# Fitting a nanobody to a TetR regulator

Let's begin with a tryptophan. It sits on a helix of our target, a TetR family transcriptional regulator from Streptomycetaceae, and offers its broad ring to a nanobody. None of the binders here has been made or assayed, so every structure and binding effect is a prediction.

Here is the target: MQDRAGTTRAQILAAAAQLFDERGYAGTSISDITERSGHTSGAIYFHFTGKENLARAVVQAHFAAWPPLVAGCAGRFAAPLEELVGLSFAVARAFRDDALVRGGARLWAERLPAVDPFPTPFVGWIETVEALLIQARGHGDLSPSVDPPKAARAIIMAFFGLHSVSEAFDGRAHIEEDLTGLWRLLLPTLQVRPAAEAALSRVRIVLGTEAETETETEAQAQAGTDTDTETDAEREPGAESKQSWPQARSTRMQPSR

And here is the starting nanobody: AVQLQASGGGFVQPGGSLRLSCAASGFSSLWILDGWFRQAPGKEREFVSSINTGLGSTNYADSVKGRFTISRDNSKNTVYLQMNSLRAEDTATYYCAKGHAFLGGDYFAYWGQGTQVTVSS

Folding the sequences together gives this model.
Amino acid sequence: MQDRAGTTRAQILAAAAQLFDERGYAGTSISDITERSGHTSGAIYFHFTGKENLARAVVQAHFAAWPPLVAGCAGRFAAPLEELVGLSFAVARAFRDDALVRGGARLWAERLPAVDPFPTPFVGWIETVEALLIQARGHGDLSPSVDPPKAARAIIMAFFGLHSVSEAFDGRAHIEEDLTGLWRLLLPTLQVRPAAEAALSRVRIVLGTEAETETETEAQAQAGTDTDTETDAEREPGAESKQSWPQARSTRMQPSR
Amino acid sequence: AVQLQASGGGFVQPGGSLRLSCAASGFSSLWILDGWFRQAPGKEREFVSSINTGLGSTNYADSVKGRFTISRDNSKNTVYLQMNSLRAEDTATYYCAKGHAFLGGDYFAYWGQGTQVTVSS
């Protein structure tokens, strides 16, 4: 059996991710996955051995999604605040559009015995935002009134609330509009000289404004013309990463004593 | 084009010191981790130390705590590893790396070519 896009293994994995996102681990059966994927329980056991290993594969796929997402954003913006804004939209798109991202996040939050959830959710997000805010200060872009540790926590709490509400209302269908609105409130408080619309416009141009392009393409499709499409081509000229999601590697000092 | 260039390796006697450098270019602000790893012949690559470019927080493998110090010069986009009280078991090829901690786990995506450190009496 060949391991290609649209293969039996990939179809089972995607169906499982959707169901884990919708119902959680305990609420999903192998029978549910056979029905959703269109494959037999025998095929599921052949590729994944069982439900626990299938859940582990969904979580692994979730973690595997982020290195290329970060690489796709990296180096596309000169200013660290714009890197933060761009990253937030890339994350929102990944959660909206990718069941592996959502399903893996759900399983990670459930602290499954077979999955190591030892990194507390949000800690890495908060540290990433804090580091970007500190770099924005060094770049001369961050308002002197902003306290990076406190701002990073507030931004992550706001993102979590936005994602939760958007998911509940319409499955994140309008999350980019909601995120734009959130940034219109936040950016003026972060920027040394408020220019939220300019920053948002630059981010939209770089990320390829997929919603606007699709709308213009649909209108222009009556005329039989397509506009430019940005390809997410690999731009990594150096050594490519290996899967190195450390369980035992010490990454930070813990001040718990 | 991103580049990581490690240098400063050499031959040193036990108890001696070396300072490794890693010059980075082409990396955006999203790559918030600098790391040092090492690999002795016939062994797996192992973590040595890391520093967060924005926060300045550091981390060390137990085997090097108190002897090695990681630091960074942001103006030169260069990370350093000061290695003191060197031992024969520190003999390895040392690699610098760039990464991120986006999801609460460190992930190192880009690797330098490495620089040899040999500690021998």

Numbering runs sequentially along each chain, with no antibody scheme. Our tryptophan is target W66, and the binder's CDR3 loop meets it with F102 and L103. CDR1 lays L30 and W31 against target V70 and A74, while CDR2 rests L55 beside target E127.

We compare each mutant with the reference, the best design so far, beginning with this one. Every swap is in the binder.

## 1. S28→T and D106→T

This pair is predicted to diminish binding sharply. In the reference, S28 of CDR1 hydrogen-bonds to target E83 and the G75 backbone, and D106 of CDR3 forms salt bridges with target R249 and R252. Threonine crowds the first position with a methyl and removes the charge from the second. Either could matter, but the mutant has no reliable pose to inspect.

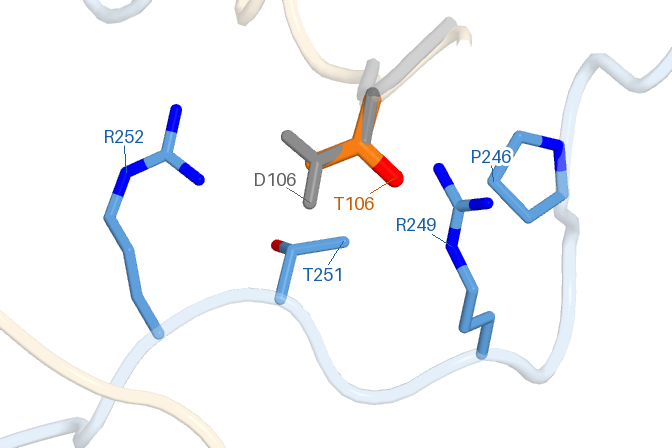
D106→T overlaid on the reference pose near target R249 and R252, with the old side chain gray, the new one orange and target residues blue. In every panel, a dashed line is a polar contact in that particular model; the text follows the consensus of the predictions, so the two can differ.

## 2. L103→G

Removing this CDR3 side chain is predicted to boost binding, and the mutant becomes our reference. The leucine lies against target H62, F63, W66, W108 and W125, whereas glycine only grazes F63, W66 and P121. Lost contacts hardly explain a gain. Perhaps the leucine fits at the cost of strain, which flexible glycine relieves.

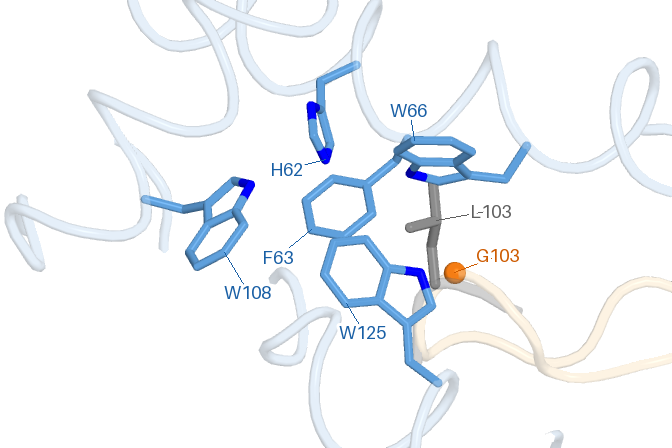
L103→G beside target H62, F63, W66, W108 and W125.

## 3. S28→D, I32→Q and S57→M

These swaps underperform badly in silico, leaving the pose uncertain. Aspartate at binder position 28 would bring a negative charge toward target E83, and glutamine would put a polar group where I32, also in CDR1, meets target T128 and A131. S57 in CDR2 has no stable contact to lose. Repulsion is plausible, though we cannot separate the causes.

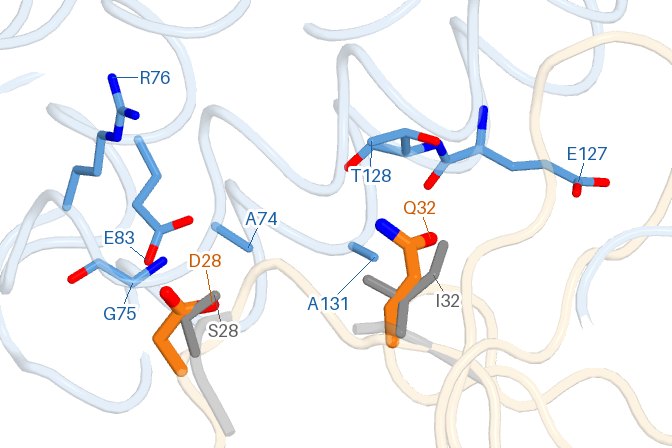
I32→Q and S28→D overlaid on the reference pose near target G75, E83, T128 and A131.

## 4. H100→R

On its own, this CDR3 swap is predicted to diminish binding greatly. The histidine rests on target V70, while the arginine mutant cannot be placed with confidence. A long, charged side chain probably suits that nonpolar surface less well than a compact ring.

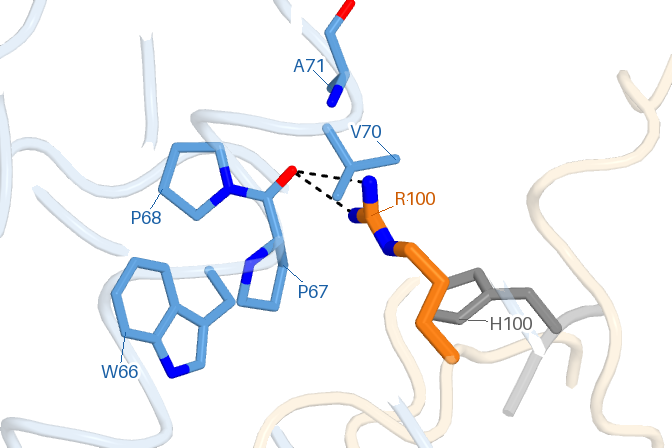
H100→R with target W66, P67, V70 and A71.

## 5. L55→W and G104→Y

With these aromatics, the mutant underperforms by a wide margin in silico. In the reference, L55 of CDR2 leans on target E127 and E130, and G104 of CDR3 skims target P119, T120 and G124. The rings may not fit, or the loop may need glycine's flexibility. Without a dependable pose, we cannot tell.

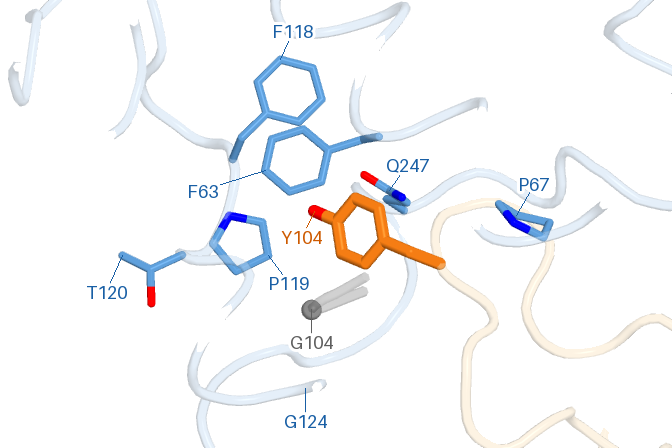
G104→Y overlaid on the reference pose near target P119, T120 and G124.

## 6. I32→V, G54→S and Y107→F

Together, these swaps are predicted to diminish binding. The shorter V32 keeps target A131 but loses T128. In CDR2, S54 reaches target A131 and I134 and hydrogen-bonds to Q135, while F107 in CDR3 keeps target P67 and adds Q243. The pose also moves, so the cause is unclear. Notice that a new hydrogen bond guarantees nothing.

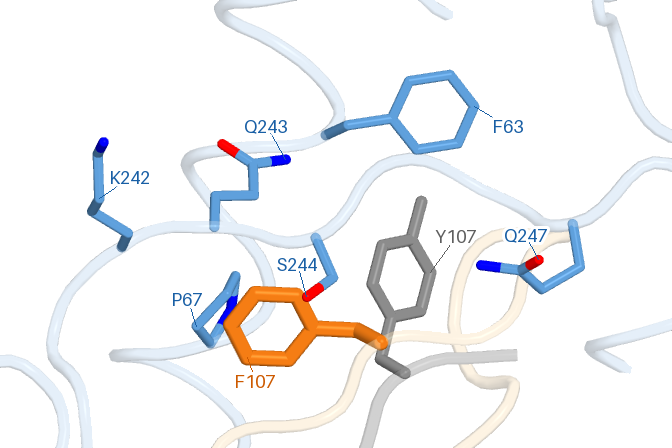
Y107→F with target F63, P67 and Q243.

## 7. G54→V, H100→F and A101→L

This mutant outperforms the reference in silico, and we carry all three swaps forward. V54 settles against target A131, I134 and Q135, where glycine made only glancing contact. F100 spans target P67 as well as V70, and its neighbor L101 reaches target E127.

As the pose adjusts, binder S28 loses its hydrogen bonds, S29 gains one to target E83, and the binder's G103 backbone bonds to target T128. Fuller nonpolar packing may explain the gain, but the credit belongs to the combination.

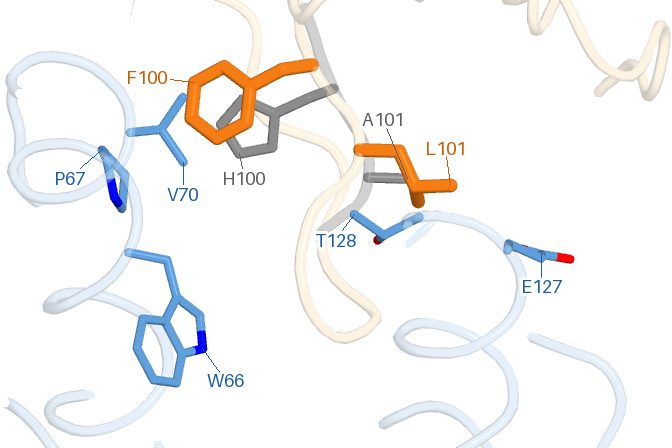
H100→F and A101→L with target W66, P67, V70, E127 and T128.

## 8. F102→L, G105→S and Y110→D

These CDR3 swaps underperform in silico. Leucine at 102 retains target W66, L87, W125 and T128 but gives up L69, V70 and V91, which suggests that it underfills the pocket. Binder S105 touches target P246, and position 110 stays marginal with either side chain. The shifted pose also loses hydrogen bonds to target E83 and T128, so the missing ring may be only part of the story.

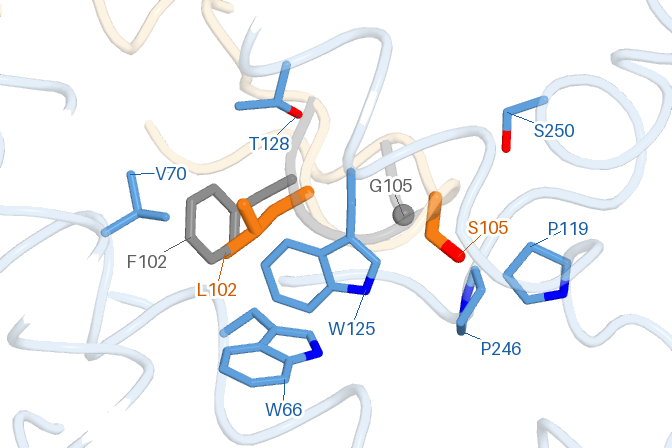
F102→L and G105→S with target W66, V70, W125 and P246.

## 9. N59→G

This CDR2 mutant performs about level with the reference in silico. Neither asparagine nor glycine holds a lasting contact with the target, which probably explains the indifference, even though the pose shifts. We keep N59.

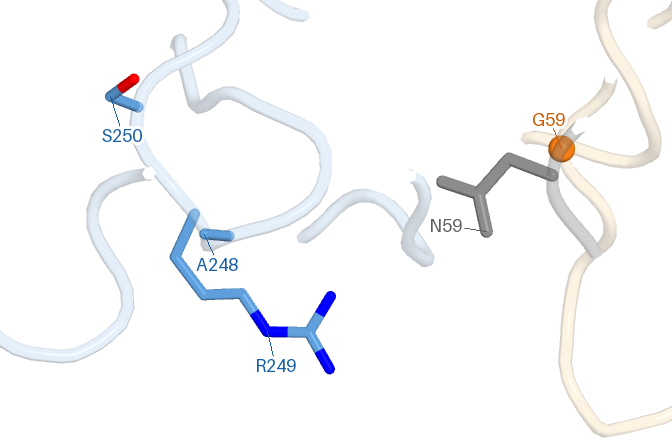
N59→G with target A248, R249 and S250.

## 10. G103→I

Isoleucine here is predicted to diminish binding. It contacts target F63, W66, W108 and W125, much as the original leucine does. However, the backbone hydrogen bond to target T128 disappears, binder F102 leaves target L69, and binder Y107 leaves target W66. Both bulky residues rank below glycine, so filling this space seems to compromise how the rest of CDR3 sits.

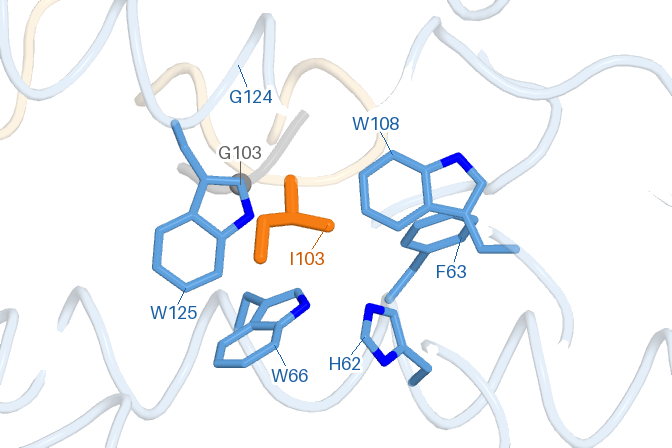
G103→I among target F63, W66, W108 and W125.

## 11. F100→N and A109→D

In silico, this CDR3 pair underperforms. Asparagine keeps target V70 but loses P67, and position 109 makes only faint contact before and after. The pose shifts, again separating binder F102 from target L69 and binder Y107 from target W66. A small polar amide is probably a poor substitute for the ring, although the added charge may contribute.

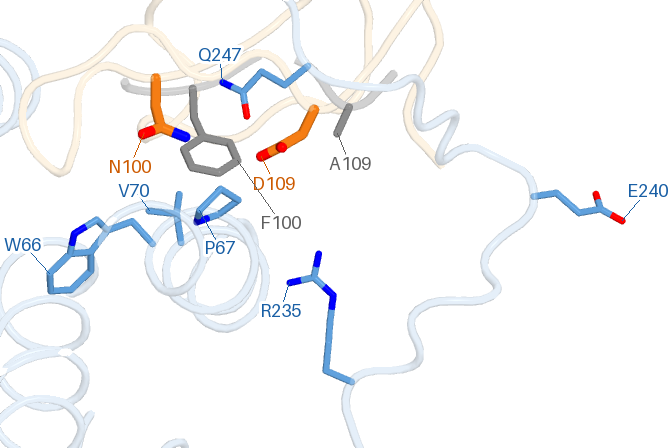
A109→D and F100→N with target W66, P67, V70 and E240.

## 12. S29→T and L101→A

These swaps are predicted to boost binding, giving us a new reference. In CDR1, T29 preserves serine's hydrogen bonds to target E83 and Q135 and adds packing against Q135. Position 101 returns to alanine, trading contact with target E127 for G124 and a backbone hydrogen bond to T128, which binder G103 gives up.

In the adjusted pose, binder S28 regains its bond to the target G75 backbone. Both loops may sit more comfortably, but neither swap is tried alone.

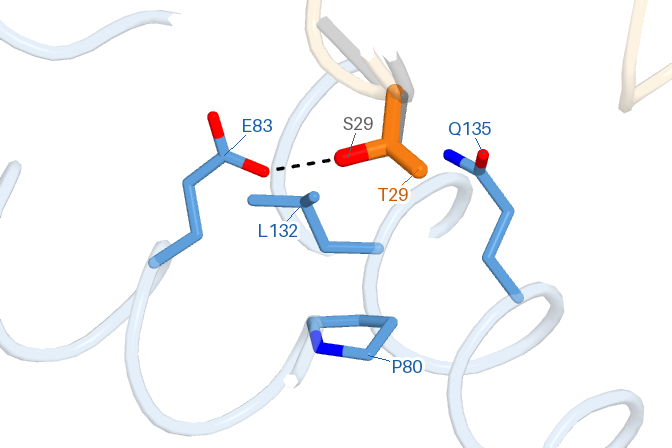
S29→T with target P80, E83, L132 and Q135.

## 13. L30→F, L33→F and S57→N

This mutant underperforms severely in silico, and its pose is unresolved. In the reference, L30 of CDR1 is already enclosed by target V70, C73, A74, E83, L87 and L132, whereas binder L33 and S57 scarcely reach the target. Overfilling the pocket around position 30 is a reasonable guess, though the other swaps remain suspects.

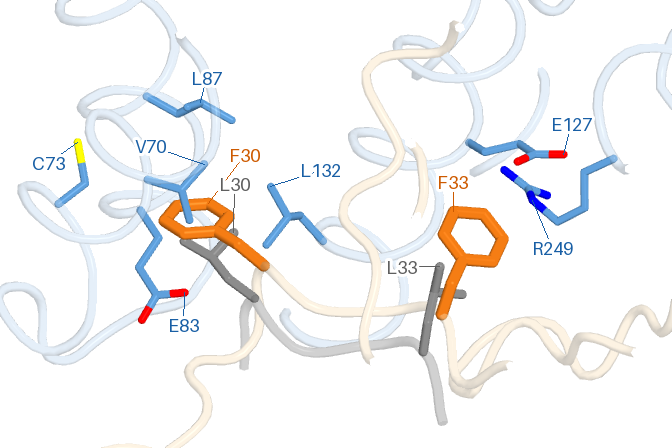
L30→F and L33→F with target V70, C73, L87, L132 and R249.

## 14. T29→E, F100→H and F102→L

This combination is predicted to diminish binding steeply. Glutamate at 29 gains a hydrogen bond to target H139, but sets a negative charge beside target E83, formerly threonine's partner. Binder H100 loses target W66, and binder L102 loses target W66, L69 and V91. Backbone hydrogen bonds to target G124 and T128 go too. Repulsion and thinner packing probably compound each other.

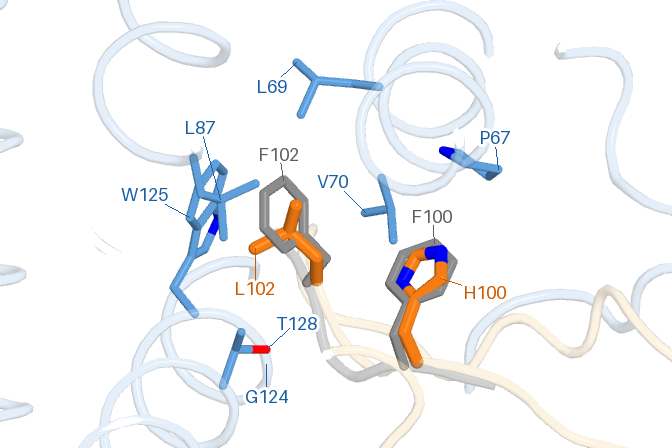
F102→L and F100→H with target P67, L69, V70, L87 and W125.

## What this target wants

Our best design is mutant 12, which far outperforms the start in silico and has a confidently modelled interface. It carries S29→T, G54→V, H100→F and L103→G.

Here is its sequence: AVQLQASGGGFVQPGGSLRLSCAASGFSTLWILDGWFRQAPGKEREFVSSINTVLGSTNYADSVKGRFTISRDNSKNTVYLQMNSLRAEDTATYYCAKGFAFGGGDYFAYWGQGTQVTVSS

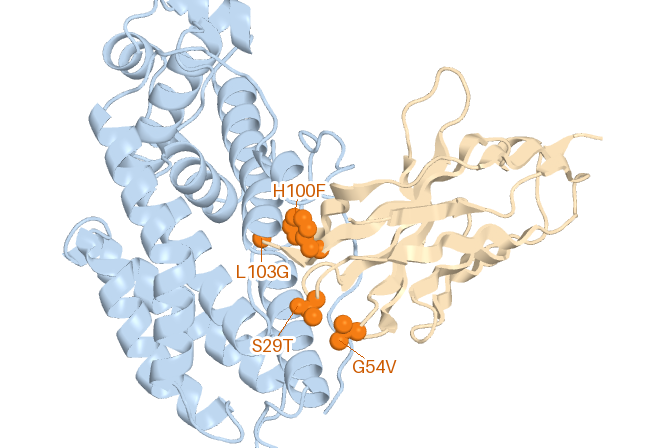
The final complex, with the target pale blue, the binder pale orange and side chains that differ from the start as orange spheres.

So what do the predictions favor? In CDR3, they favor phenylalanines around our tryptophan: F100 across target W66, P67 and V70, and F102 in the pocket that includes target W66, L87, V91 and W125. Beside them, small A101 and G103 hydrogen-bond through their backbones to target T128 and G124. Binder Y107 also covers W66, and binder D106 pairs with target R249.

In CDR1, the favored design has small hydroxyl side chains at 28 and 29, facing target G75, E83 and Q135, and a snug leucine at 30. In CDR2, it has a compact valine at 54 against target A131 and I134.

Single swaps argue most directly against arginine at binder position 100 and leucine or isoleucine at 103. The combined swaps give more tentative advice: keep acids away from target E83, retain the ring at 102 and the charge at 106, and avoid large aromatics at binder positions 30, 55 and 104.